User: Which surface does the binder cover on this target, a Knr4/Smi1-like domain-containing protein from Enterobacterales?

Target sequence: MKKEDILEKLNSIEKELNIKLPNFYRKFLSEKIQNEPYIEITGKDQENIYVYNYEYVIERNKTYNIQEVEPNYFLIGQDGDLGYFIYAEKDKESDTIYSLDLGALGSVEMDKEADKEANDIYSLGI

Starting 65-residue minibinder: RRRTRAEREAAREERIRKLEALLEANPGAFANVPAPLPPPGPPSESGYWTYLIAFLRPQFRDALR

Structure prediction before any mutation:
Amino acid sequence: MKKEDILEKLNSIEKELNIKLPNFYRKFLSEKIQNEPYIEITGKDQENIYVYNYEYVIERNKTYNIQEVEPNYFLIGQDGDLGYFIYAEKDKESDTIYSLDLGALGSVEMDKEADKEANDIYSLGI
Amino acid sequence: RRRTRAEREAAREERIRKLEALLEANPGAFANVPAPLPPPGPPSESGYWTYLIAFLRPQFRDALR
């Protein structure tokens, strides 16, 4: 699948979820992952972070019920039970990457409990 | 401040204990729960519990806090 086709799939996700995905994330998926199910990133603490492709990402958000409990957060990857998220509304988005234990989602205040991991997805790894 | 892996693991274990107590009290809670796709990466015992917590949270939201 070409880069333009992946970007069109991401446009469809934005419409389905009524959100705006940040530009660095869109670029990363279209250029780095493309058709692989995920890419493994080595995090700053030597963890393995698995960032989903455009198809797997929607399945994971549905599987973990993300939009039901946090409609303005979008799950983009995970390291075991630690979820990695972006903030995205219809007309407001951020390149910042957050993390929260998937088991805590919906039981804690995301704005208080999530950790800031990086300023964008390209800064997430070493 | 970013929580350590040990701190996150301890919080997760507590949520698992709470879920186990709820399931013992509600033996039919898993009826019709579909098997999820496995998460990426190495197999993990916690992946199953994370899915159950997320899937059942609408029903047990306050108890799983």

Reply: The site spans helices, strands and loops, mixing acidic side chains with tyrosines and leucines. The starting binder has no reliable placement on it. All structures and binding outcomes here are computed, not measured.

User: Arg8His/Glu24Ala/Leu37Pro in the binder: keep or toss, binding-wise?

Reply: Keep; predicted binding improves, making this the incumbent, the design that further substitutions build on. The binder now settles into place. His8, in its first helix, rests against target Leu82, and the backbone of loop residue Pro37 hydrogen-bonds to target Arg60. Ala24 makes no lasting contact. Proline may stiffen the loop, but no substitution earns the credit alone.

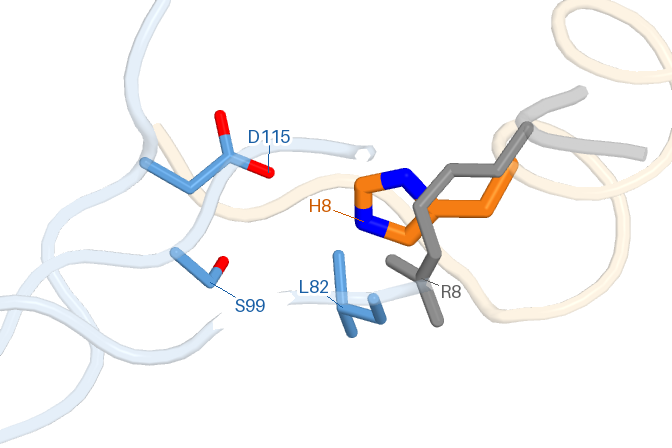
Arg8His near target Leu82, Ser99 and Asp115, with the old side chain gray, the new one orange and target residues blue. In every panel, a dashed line is a polar contact in that particular model; the discussion ignores those that don't recur across predictions.

User: Tell me whether Asn32Gly/Ala54Ile affects binding.

Reply: It doesn't appear to in the predictions, so the incumbent stays. Binder Ala54, in the second helix, only grazes target Asn65, whereas isoleucine reaches target Tyr64 and Leu102. Losing binder Pro38's backbone hydrogen bond to target Tyr56 may offset that. Position 32 stays unengaged.

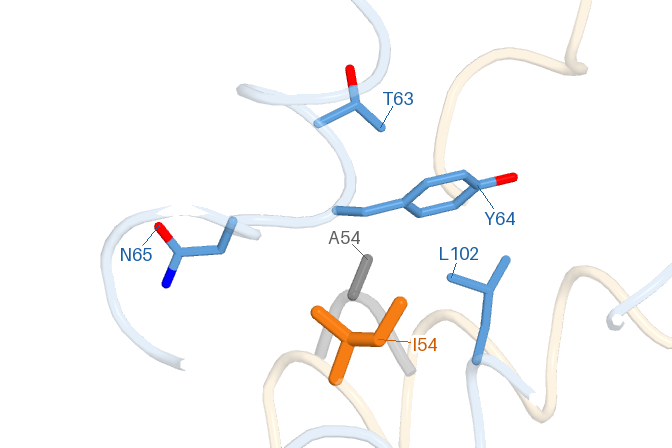
Ala54Ile near target Thr63, Tyr64, Asn65 and Leu102.

User: Would you expect Ala54Val/Phe55Arg to destabilise the complex?

Reply: No, it is predicted to be greatly stabilised, and this variant becomes the incumbent. Val54 lies against target Tyr64, a natural hydrophobic partner, while Arg55 brushes target Thr63 where phenylalanine has no steady contact. Binder Arg12 gains a salt bridge to target Asp101, and binder Ser44 and Ser46 hydrogen-bond to target Asp81, although binder Pro38 and Arg61 lose contacts. Isoleucine also reaches Tyr64 without a net benefit, so the wider polar gains may matter more.

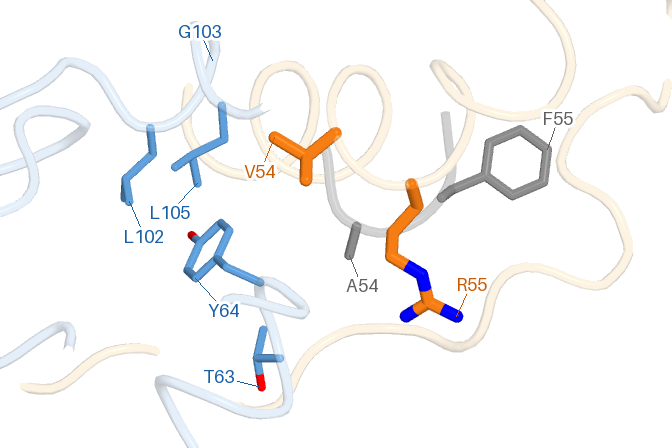
Ala54Val/Phe55Arg near target Thr63 and Tyr64, with the old binder laid onto the new pose.

User: If Pro37Gln/Ser44His/Gly47Tyr were made, would binding suffer?

Reply: Yes, predicted binding would suffer badly. Gln37 gives up proline's contacts with target Glu59 and Arg60. His44 keeps a hydrogen bond to target Asp81, and both it and Tyr47 meet target Tyr64. The binder shifts, perhaps to fit these larger rings, and its Pro42 replaces its Pro40 against target Tyr38 and Tyr52.

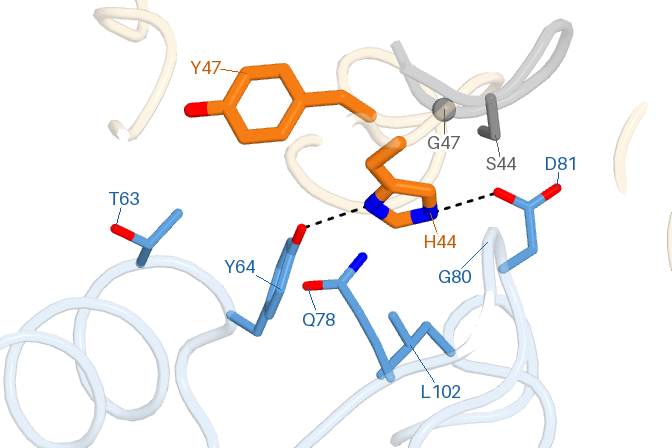
Ser44His/Gly47Tyr near target Thr63, Tyr64 and Asp81.

User: Glu9Asp/Ala25Lys/Thr50Asp: keep or toss?

Reply: Toss; modelled binding worsens sharply. Binder Thr50, in the second helix, hydrogen-bonds to target Asp81 and touches target Leu102. Aspartate, plausibly repelled by Asp81, pairs with target Arg60 and Tyr64 instead. The binder moves, breaking its Arg12 link to target Asp101 and its Arg15 link to target Gly103. Positions 9 and 25 remain unengaged.

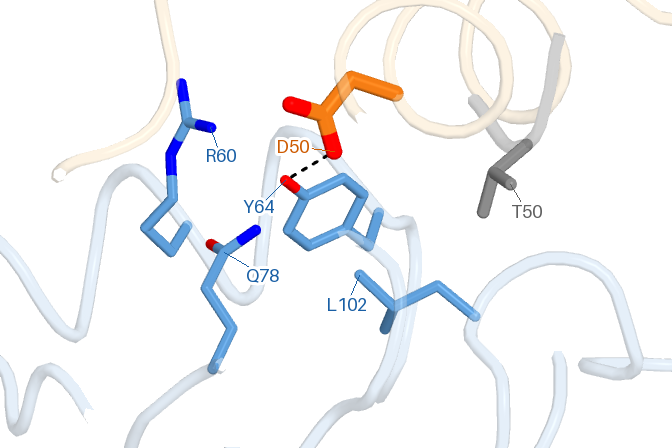
Thr50Asp near target Arg60, Tyr64 and Leu102, with the old binder laid onto the new pose.

User: Tell me whether Arg3Lys/Pro37Glu/Thr50Phe affects binding.

Reply: It seems to: predicted binding weakens greatly. Lys3 keeps arginine's salt bridge to target Asp115 but not to Glu113. Glu37 leaves target Glu59 and Arg60, and Phe50, lacking a hydroxyl, trades target Asp81 for Tyr64. The binder shifts, pulling its Pro40 off target Tyr38 and Tyr52.

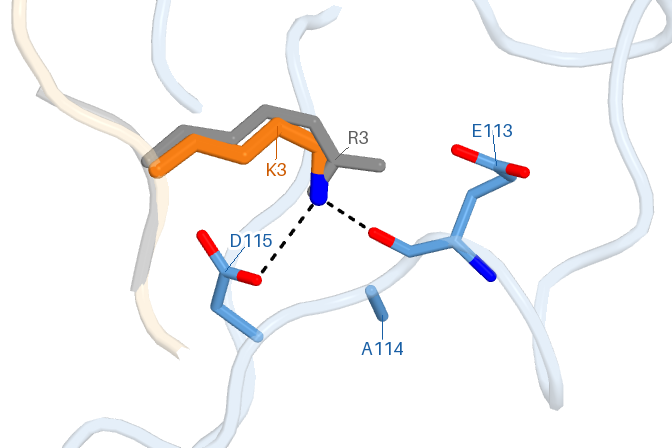
Arg3Lys near target Glu113, Ala114 and Asp115.

User: Would you expect Arg3Ile/Gly41Ala/Ser44Pro to destabilise the complex?

Reply: Yes, severe destabilisation is predicted, with no dependable placement. Isoleucine cannot reproduce binder Arg3's salt bridges to target Glu113 and Asp115, and proline lacks the hydroxyl that Ser44 offers target Asp81. Replacing Gly41 may also restrict how the loop bends.

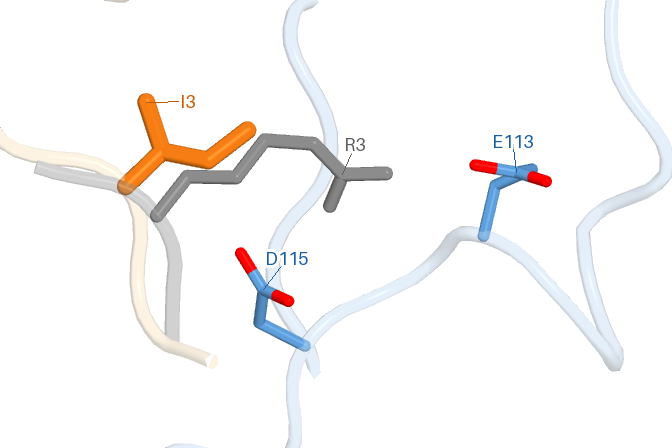
Arg3Ile near target Glu113 and Asp115.

User: If His8Arg/Gly41Pro/Tyr51Gln were made, would binding suffer?

Reply: Yes, predicted binding would suffer heavily, and the binder finds no convincing position. In the incumbent, His8 leans on target Leu82, Tyr51 meets target Thr63, and Gly41 skims target Tyr38 and Tyr50. Losing the rings or constraining the loop could each be responsible.

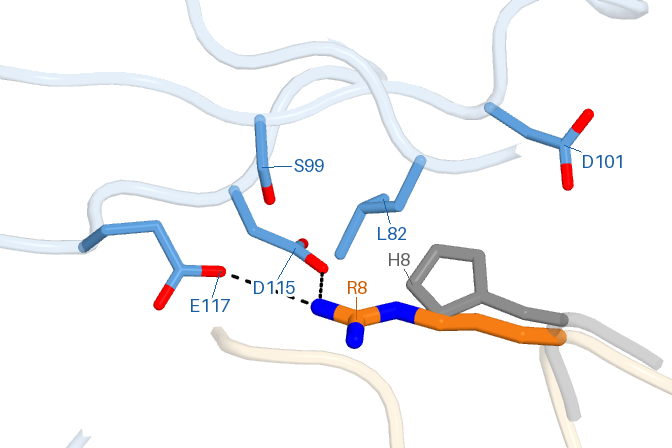
His8Arg near target Leu82, Asp101 and Asp115.

User: Glu14Ala/Pro39Ala/Tyr48Lys: keep or toss?

Reply: Keep; computed binding improves, giving a new incumbent. Positions 14 and 48 have no steady target partner before or after, and Ala39, like proline, makes only glancing contact. Nearby, binder Pro38 regains its backbone hydrogen bond to target Tyr56 and binder Pro40 meets target Gln78. Binder Arg2 also settles against target Asp115, while binder Pro42 and Ser44 lose contacts. A relaxed loop or a more positive charge may suit this acidic site.

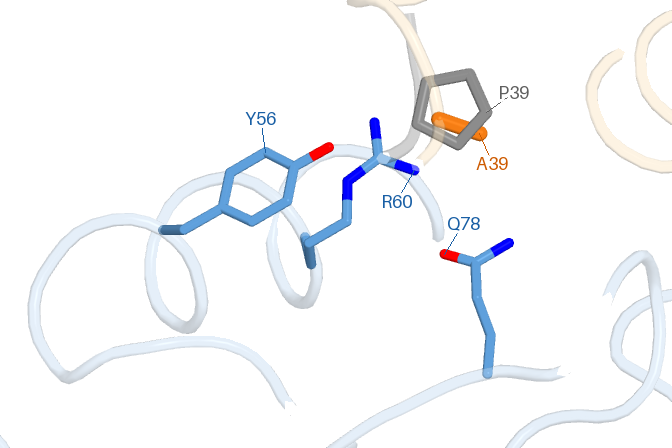
Pro39Ala near target Tyr56, Arg60 and Gln78.

User: Tell me whether Phe30Ile/Asn32Gly affects binding.

Reply: It seems to: modelled binding weakens sharply. Neither loop position holds the target before or after, so direct contacts don't explain it. Binder Pro38 loses its bond to target Tyr56 and binder Pro40 leaves target Tyr52, suggesting an indirect effect on loop shape.

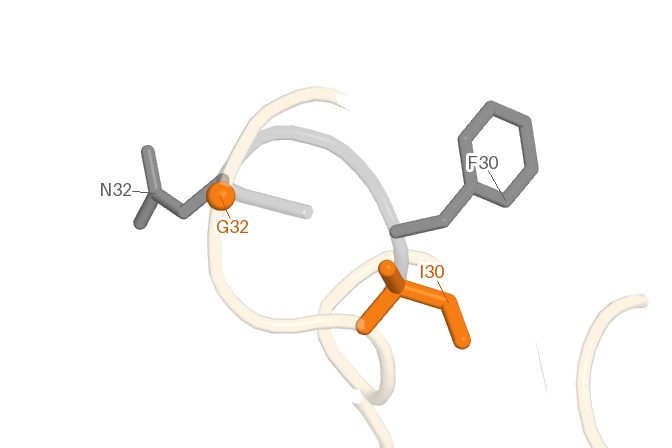
Phe30Ile/Asn32Gly, with no target residue close enough to draw.

User: Would you expect Ala39Ser/Arg57Leu/Arg65Trp to destabilise the complex?

Reply: Yes, strong destabilisation is predicted. Binder Arg57 hydrogen-bonds to the backbone of target Gly103 and Leu105, which leucine's side chain cannot do. Terminal Trp65 spreads over that region, including target Gly103 and Ser107, apparently without compensating. Binder Arg3 and Arg12 lose salt bridges to target Glu113 and Asp101 respectively, while Ser39 stays peripheral.

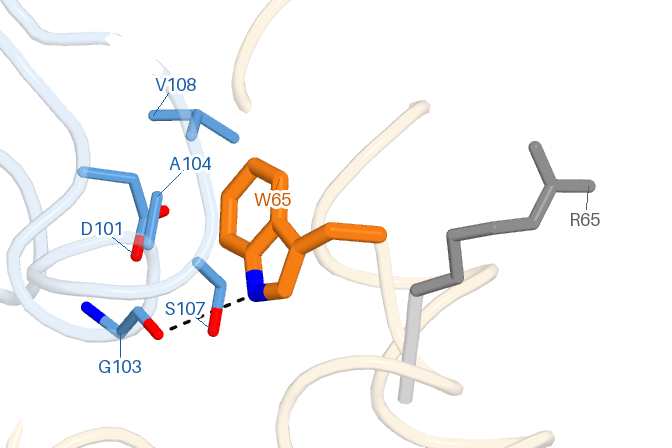
Arg65Trp near target Asp101, Gly103 and Ser107, with the old binder laid onto the new pose.

User: If Arg2Gln/Pro40Asn/Gly41Arg were made, would binding suffer?

Reply: Yes, predicted binding would suffer greatly, leaving no trustworthy arrangement. Neutral glutamine cannot replace binder Arg2's salt bridges to target Asp45, Glu47 and Glu117. Pro40 nestles among target Tyr38, Tyr50, Tyr52 and Tyr56, which probably suit its ring better than polar asparagine. Arg41 may crowd the loop.

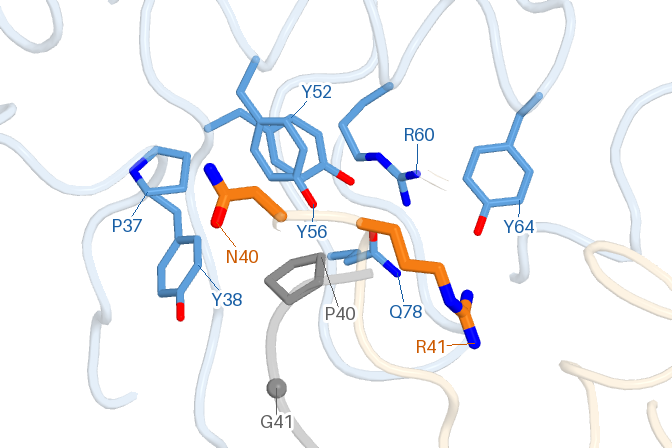
Pro40Asn/Gly41Arg near target Tyr38, Tyr52 and Tyr56, with the variant laid onto the earlier pose.

User: Arg2Glu/Ala39Val/Arg65Met: keep or toss?

Reply: Toss; computed binding worsens greatly. Glu2 loses arginine's salt bridges and merely skims target Asp115, consistent with charge repulsion. Val39 makes only light contact, but neighbouring Pro40 loses target Tyr52. Met65's closer fit against target Ser107 apparently cannot make up the difference.

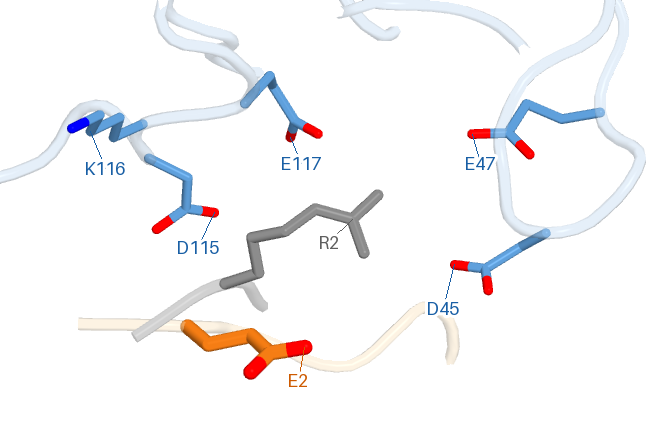
Arg2Glu near target Asp45, Glu47, Asp115 and Glu117.

User: Tell me whether Pro42Leu/Thr50Lys/Arg57His affects binding.

Reply: It seems to: predicted binding is far weaker. Leu42 reaches target Tyr38, Tyr52 and Tyr56 as the binder shifts, but Lys50 loses target Asp81 and Leu102, and His57 loses arginine's backbone partners. Since lysine, aspartate and phenylalanine all forfeit the Asp81 bond, threonine's compact shape and hydroxyl probably matter more than charge.

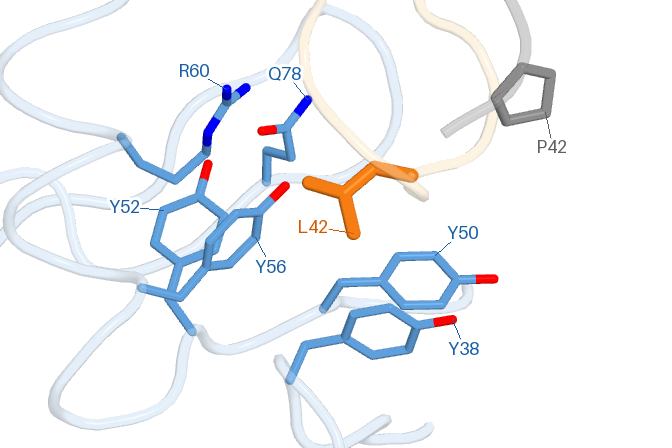
Pro42Leu near target Tyr38, Tyr52 and Tyr56, with the old binder laid onto the new pose.

User: Would you expect Arg3Ala/Arg12Pro/Arg55Asp to destabilise the complex?

Reply: Yes, it is predicted to be far less stable, with no settled placement. The variant removes binder Arg3's charge pairing with target Glu113 and Asp115, and binder Arg12's with target Asp81 and Asp101. Proline may also disrupt the first helix, and Asp55 adds negative charge against an acidic target.

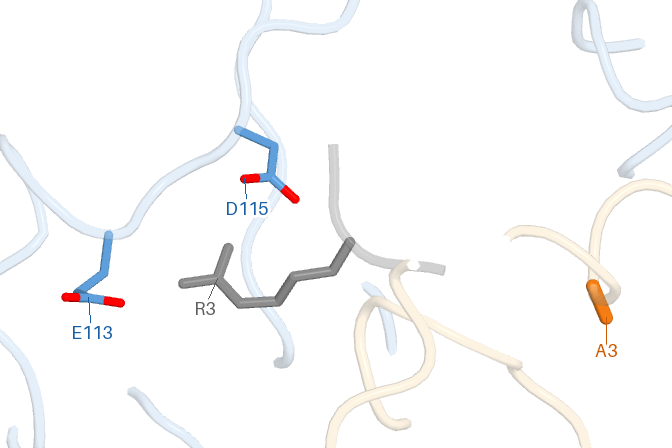
Arg3Ala near target Glu113 and Asp115, with the variant laid onto the earlier pose.

User: If Ala25Glu/Ile53Leu were made, would binding suffer?

Reply: No, predicted binding would hold steady, and the incumbent stays. Position 25 remains unengaged, and Leu53 brushes target Gly103 much as the similarly sized isoleucine does. Binder Arg2 eases off target Asp115 at no evident cost.

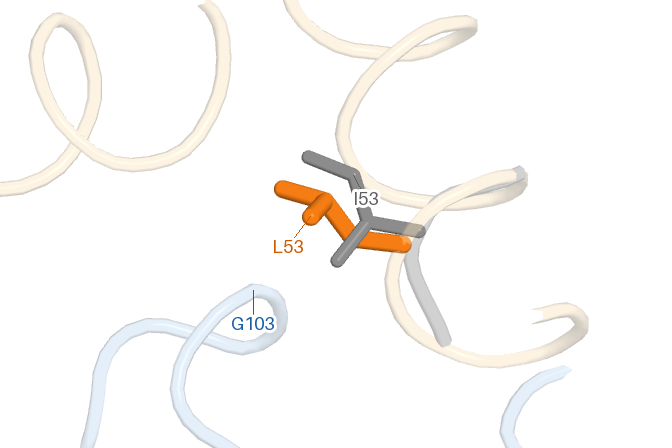
Ile53Leu near target Gly103.

User: Which design comes out best overall?

Reply: The one carrying Arg8His/Glu14Ala/Glu24Ala/Leu37Pro/Pro39Ala/Tyr48Lys/Ala54Val/Phe55Arg. It is predicted to bind far better than the start, with a confidently modelled interface.

Its sequence: RRRTRAEHEAAREARIRKLEALLAANPGAFANVPAPPPAPGPPSESGKWTYLIVRLRPQFRDALR

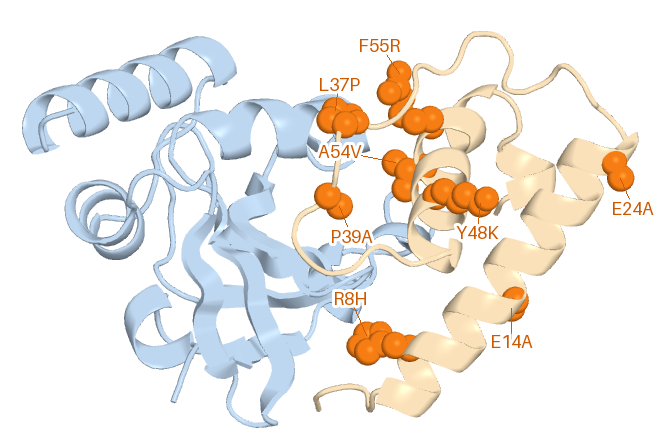
The whole final complex, with the target pale blue, the binder pale orange and side chains that differ from the start as orange spheres.

User: What does this target want from a binder?

Reply: The predictions favor arginines at binder positions 2 and 3, facing target Asp45, Glu47, Glu113, Asp115 and Glu117, and at 12 and 15, around target Asp81 and Asp101. Between them, binder His8 covers target Leu82.

In the binder's loop, they favor Pro40 among the target's tyrosines, flexible Gly41 beside it, and backbone hydrogen bonds from Pro37 and Pro38 to target Arg60 and Tyr56. In its second helix, they favor small hydroxyl side chains at 46 and 50 for target Asp81, Tyr51 against target Thr63, compact hydrophobic Val54 against target Tyr64, and Arg57 reaching the backbone of target Gly103 and Leu105.

Because the substitutions come in groups, these individual roles are inferences. Still, the predictions argue against removing those arginines, replacing binder Pro37, Pro40 or Gly41, putting charge or bulk at binder position 50, or gaining hydrophobic contact at the expense of the polar network.